How can a nanobody grip a surface where aromatic and aliphatic side chains lie among charges of both signs? This site on a PqqD family protein from a Candidatus Aenigmatarchaeota archaeon spans strands, helices and loops, so a binder must reconcile nonpolar packing, hydrogen bonding and electrostatics. All structures and outcomes here are model predictions rather than experimental results.

Target sequence: MENEFLMKRPLKASSLKVIEYIGGLYATFDGERYWRLEKWAWEILKLCDGKKSVAEIARIIAEDVQMSFEETIKGLKPILEEFEKAGFIKYV

Starting nanobody: QLQLVESGGGLVQAGGSLRLSCTASGRTDVMGWFRQGPGKEREFVARIRWSDGSTYYADSVKGRFTISRDNAKNTLYLQMNSLKSEDTAVYYCAADDPERSVAFKYLISWGKGTRVTVSS

Numbering is sequential along each chain and follows no antibody scheme. Every substitution is in the binder, and each variant is compared with the reference, the best design so far.

## Variant 1: F104M/Y106D

Is the F104M/Y106D variant predicted to be a poorer binder than the starting reference?

Prediction: Yes, far poorer. Binder F104 normally nestles among target W40, A41, I79, E82 and F83, while binder Y106 lies against target R36 and E38. The variant cannot be placed reliably, and the two substitutions' effects cannot be separated.

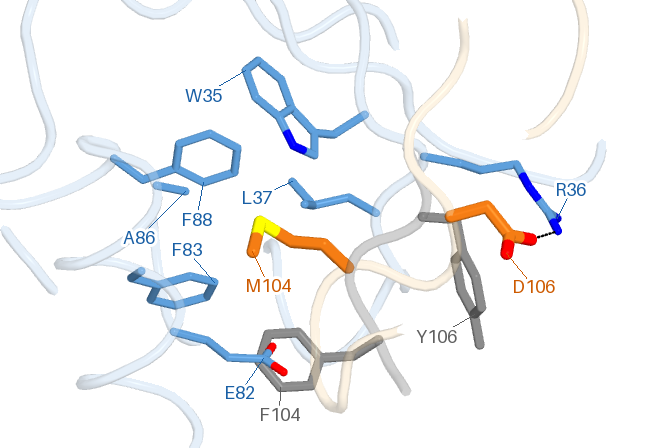
F104M/Y106D near target R36, E82 and F83, with old side chains gray, new ones orange and target residues blue. Each close-up shows one of several predicted models, with close polar atoms joined by dashes; some don't hold up in repeat predictions, and the text doesn't count them.

## Variant 2: Y106W

Would the Y106W variant be expected to outcompete the reference for the target?

Prediction: No, plausibly it would lose heavily. Binder Y106 pairs its backbone with target R36 and hydrogen-bonds to target E38. Tryptophan yields no dependable complex, perhaps because its larger ring fits poorly.

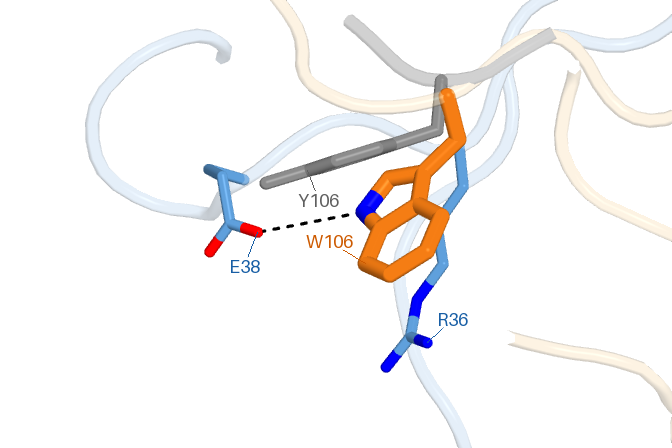
Y106W beside target R36 and E38.

## Variant 3: F104V

Is modelled complex formation favoured or disfavoured by F104V?

Prediction: Strongly disfavoured. Short, branched valine may fail to reach the target helices that phenylalanine touches, but the variant's placement is too uncertain to confirm this.

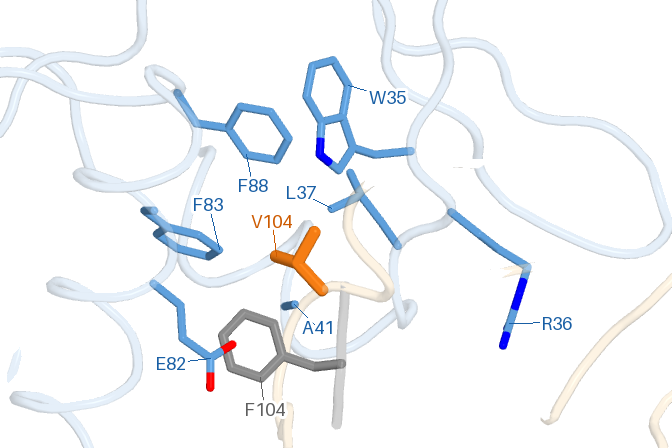
F104V near target A41, E82 and F83.

## Variant 4: Y56L/D96L

Is it true that Y56L/D96L would leave predicted binding unaffected?

Prediction: No, binding would drop sharply. Binder Y56 rests on target I22 and G23, and binder D96 forms a salt bridge with target R36. Leucine cannot make that bridge, although without a reliable structure either substitution could be responsible.

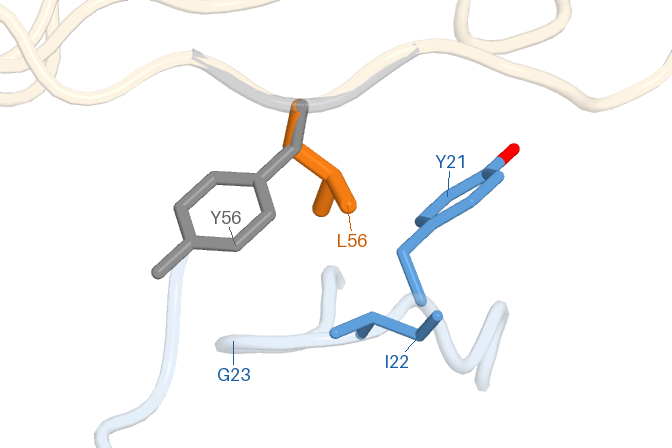
Y56L laid onto the earlier design's pose, beside target Y21, I22 and G23.

## Variant 5: R47Y/F104L

Is the R47Y/F104L variant predicted to be a poorer binder than the reference?

Prediction: Yes, much poorer. It replaces both the arginine that hydrogen-bonds to the backbone of target G23 and the ring facing the target helices. No clear arrangement emerges to show which matters more.

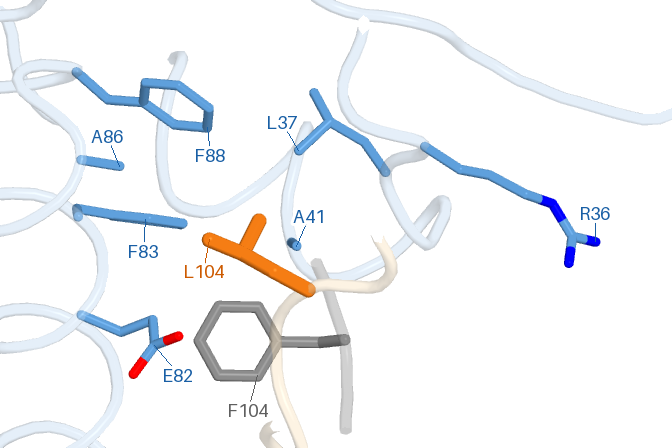
F104L near target L37, A41 and F83.

## Variant 6: Y106G

Would the Y106G variant be expected to outcompete the reference?

Prediction: No, plausibly it would lose by a wide margin. Its binding mode is unresolved. Glycine removes the side chain lying against target R36 and E38 and may also loosen the backbone pairing.

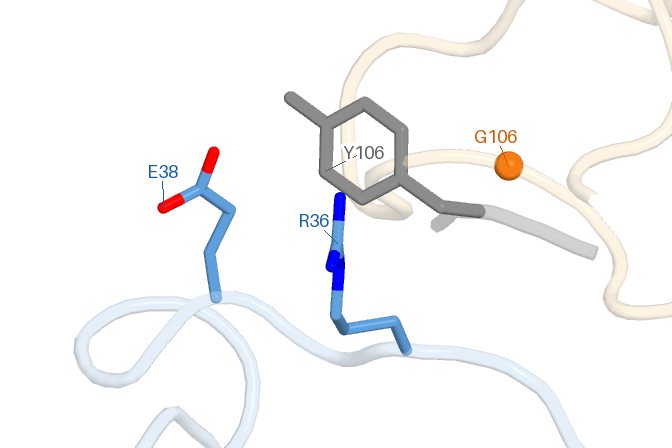
Y106G beside target R36 and E38.

## Variant 7: K105I/Y106V

Is modelled complex formation favoured or disfavoured by K105I/Y106V?

Prediction: Neither; formation is about the same, and the reference stays. Binder position 105 trades a salt bridge with target E82 for packing against target E82 and F83. Binder V106 keeps only the backbone bond to target R36, while binder E41 and R42 lose contact with target K17 and Y34, respectively. Gains and losses may cancel.

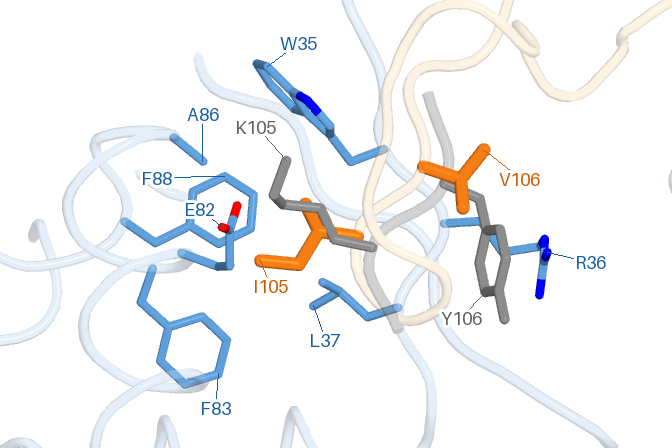
K105I/Y106V near target R36, E82 and F83.

## Variant 8: K105I

Is it true that K105I alone would leave predicted binding unaffected?

Prediction: No, binding would rise, and this variant becomes the reference. Isoleucine sits against target E82, F83 and F88. This largely aromatic patch seems to prefer a nonpolar side chain, even though salt bridges to target E82 and, elsewhere, K17 disappear. The comparison suggests that Y106V offsets this gain in variant 7.

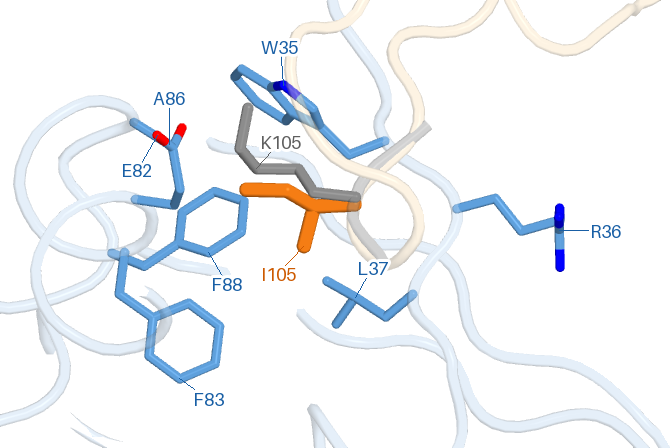
K105I among target E82, F83 and F88.

## Variant 9: Y106E

Is the Y106E variant predicted to be a poorer binder than the reference, which now carries I105?

Prediction: Yes, far poorer. Glutamate retains the backbone bond and packing with target R36 but loses all contact with target E38. Repulsion between the two carboxylates is a likely contributor.

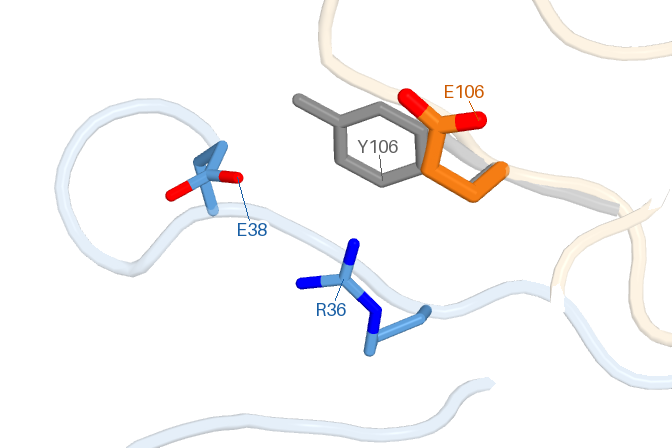
Y106E beside target R36 and E38.

## Variant 10: I105V/Y106P

Would the I105V/Y106P variant be expected to outcompete the reference?

Prediction: No, plausibly it would lose badly. No trustworthy complex emerges. Proline lacks the amide hydrogen for backbone pairing with target R36, and valine offers less nonpolar surface, so both may contribute.

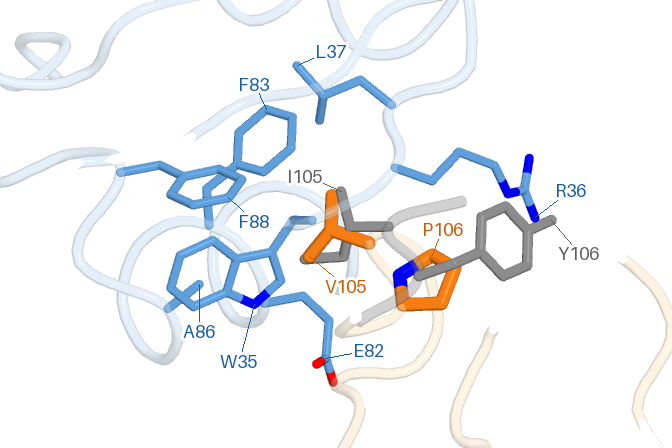
I105V/Y106P near target R36, F83 and F88.

## Variant 11: F104E

Is modelled complex formation favoured or disfavoured by F104E?

Prediction: Neither; formation is essentially unaffected, and F104 stays. Glutamate keeps its backbone bond and packing with target E38 but abandons the target helices. Target E38 also gains a salt bridge from binder R49 and loses its hydrogen bond with binder Y106. These contacts do not readily explain why glutamate is tolerated when valine, tried before K105I, is not.

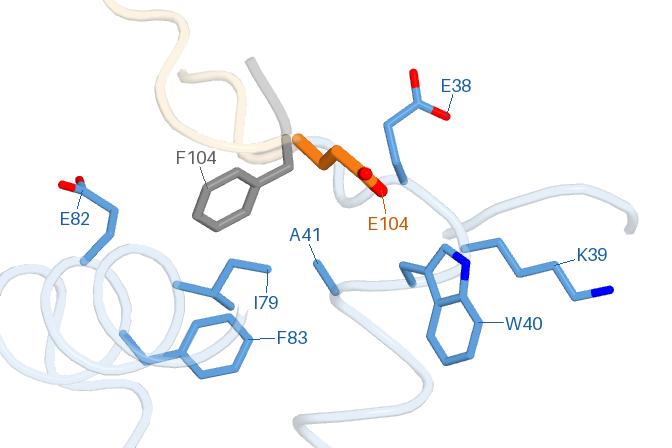
F104E near target E38, W40, I79 and F83.

## Variant 12: R47V/I108L

Is it true that R47V/I108L would leave predicted binding unaffected?

Prediction: No, binding would rise, and both substitutions carry forward. Binder V47 gives up the hydrogen bond to target G23, touches target Y21 and removes a positive charge near target R36. Binder L108 keeps its hold on target Y26 and Y34 but leaves W35. Target E38 gains a salt bridge with binder R49 and loses contact with binder F104. Reduced repulsion may help, but neither substitution is tested alone.

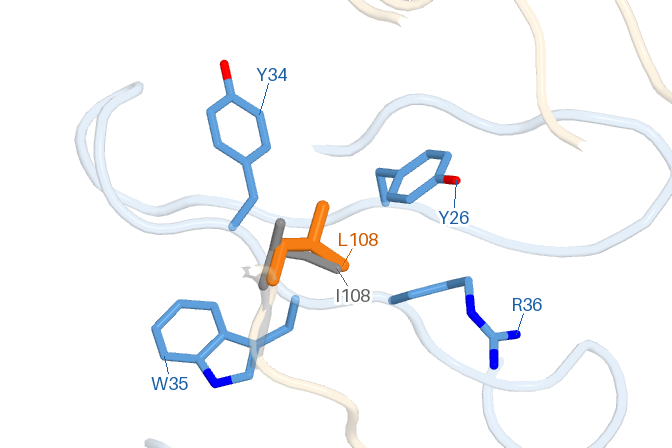
I108L beside target Y26, Y34 and W35.

## Variant 13: I105V

Is the I105V variant predicted to be a poorer binder than the reference?

Prediction: Yes, a poorer binder. Valine still meets target W35, F83 and F88 but no longer reaches E82. Isoleucine's extra carbon apparently fills this space better.

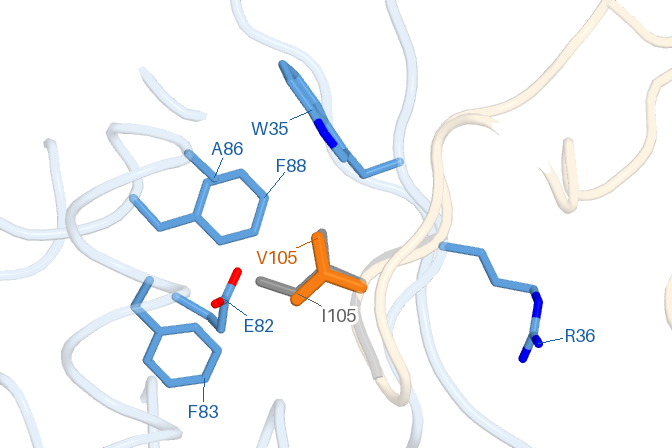
I105V among target W35, E82, F83 and F88.

## Variant 14: R49Y

Would the R49Y variant be expected to outcompete the reference?

Prediction: Yes, plausibly it would, and it becomes the reference. Binder R49 pairs with target E38 but sits near the positive target R36. Tyrosine instead hydrogen-bonds to the backbone of target G23, and binder F104 regains its backbone bond to target E38. These bonds and the relieved repulsion probably outweigh the lost salt bridge and reduced packing on target Y21 and Y26.

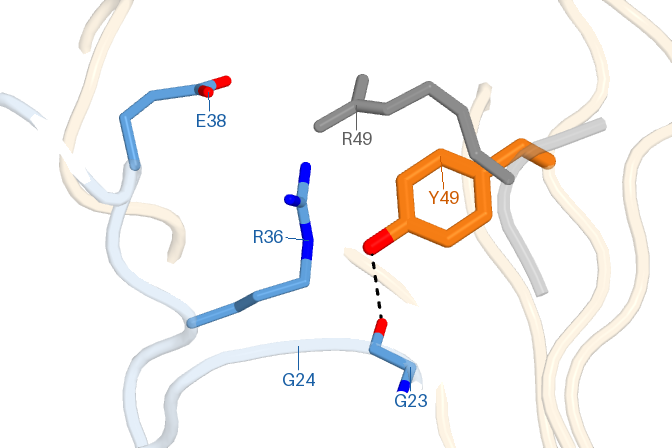
R49Y near target G23, R36 and E38.

## Variant 15: V47P/I105F

Is modelled complex formation favoured or disfavoured by V47P/I105F?

Prediction: Strongly disfavoured. Binder F105 adds contacts with target W35, F83 and A86, while binder P47 leaves target G23 and only grazes Y26. Packing elsewhere on target E38 and R33 is lost. Proline may distort its strand, or phenylalanine may crowd its neighbours.

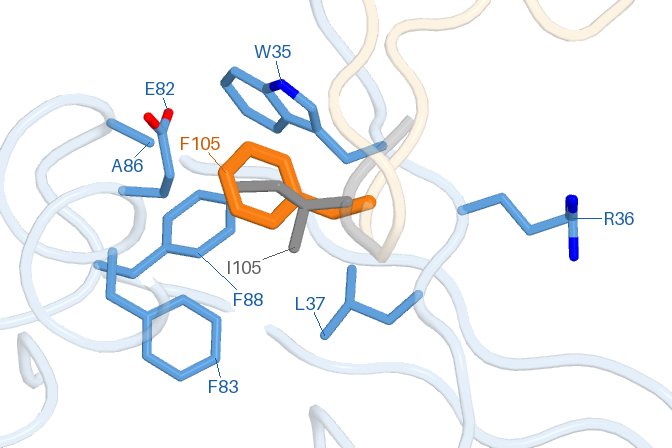
I105F among target W35, F83, A86 and F88.

## Variant 16: F104I/L108F

Is it true that F104I/L108F would leave predicted binding unaffected?

Prediction: No, binding would drop steeply. Isoleucine removes the ring facing the target helices, while phenylalanine adds bulk beside target Y26 and Y34. Either could spoil the fit, and the variant has no reliable placement.

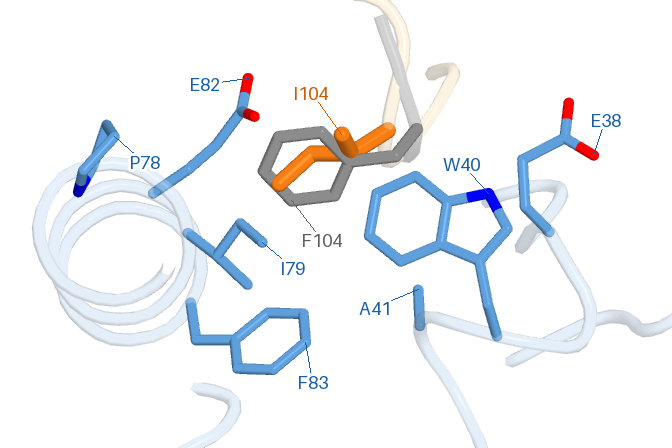
F104I near target W40, I79 and F83.

## The resulting design

The best design overall carries R47V/R49Y/K105I/I108L and is predicted to bind far better than the start.

Final sequence: QLQLVESGGGLVQAGGSLRLSCTASGRTDVMGWFRQGPGKEREFVAVIYWSDGSTYYADSVKGRFTISRDNAKNTLYLQMNSLKSEDTAVYYCAADDPERSVAFIYLLSWGKGTRVTVSS

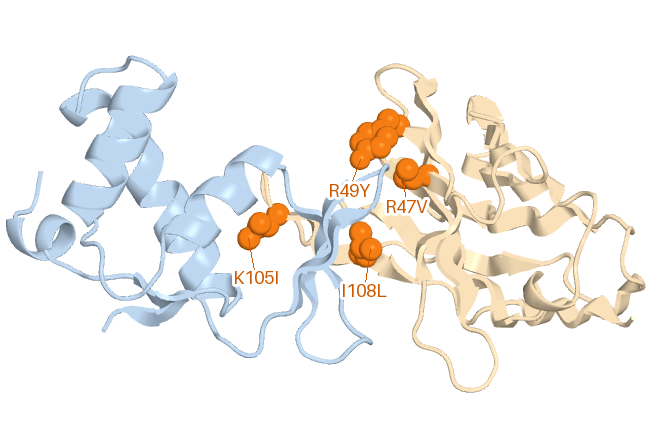
The whole final complex, with the target pale blue, the binder pale orange and the side chains that differ from the start as orange spheres.

The predictions favour an interface built on binder positions 104, 106 and 108, whose backbones pair with target E38, R36 and Y34, respectively. Tyrosine is the best residue tried at binder position 106. At 105, isoleucine suits the target's aromatic patch better than lysine or valine. Phenylalanine at 104 covers the target helices, although the tolerance of glutamate suggests that this packing is not always essential.

Around target R36, the favoured design keeps the salt bridge from binder D96 and replaces two binder arginines with neutral residues: a hydrogen-bonding tyrosine at 49, and valine at 47, tested only together with leucine at 108. The predictions argue against valine at binder position 104 and against tryptophan, glycine or glutamate at 106. Proline at 47 or 106 also looks risky, though that evidence comes only from paired substitutions.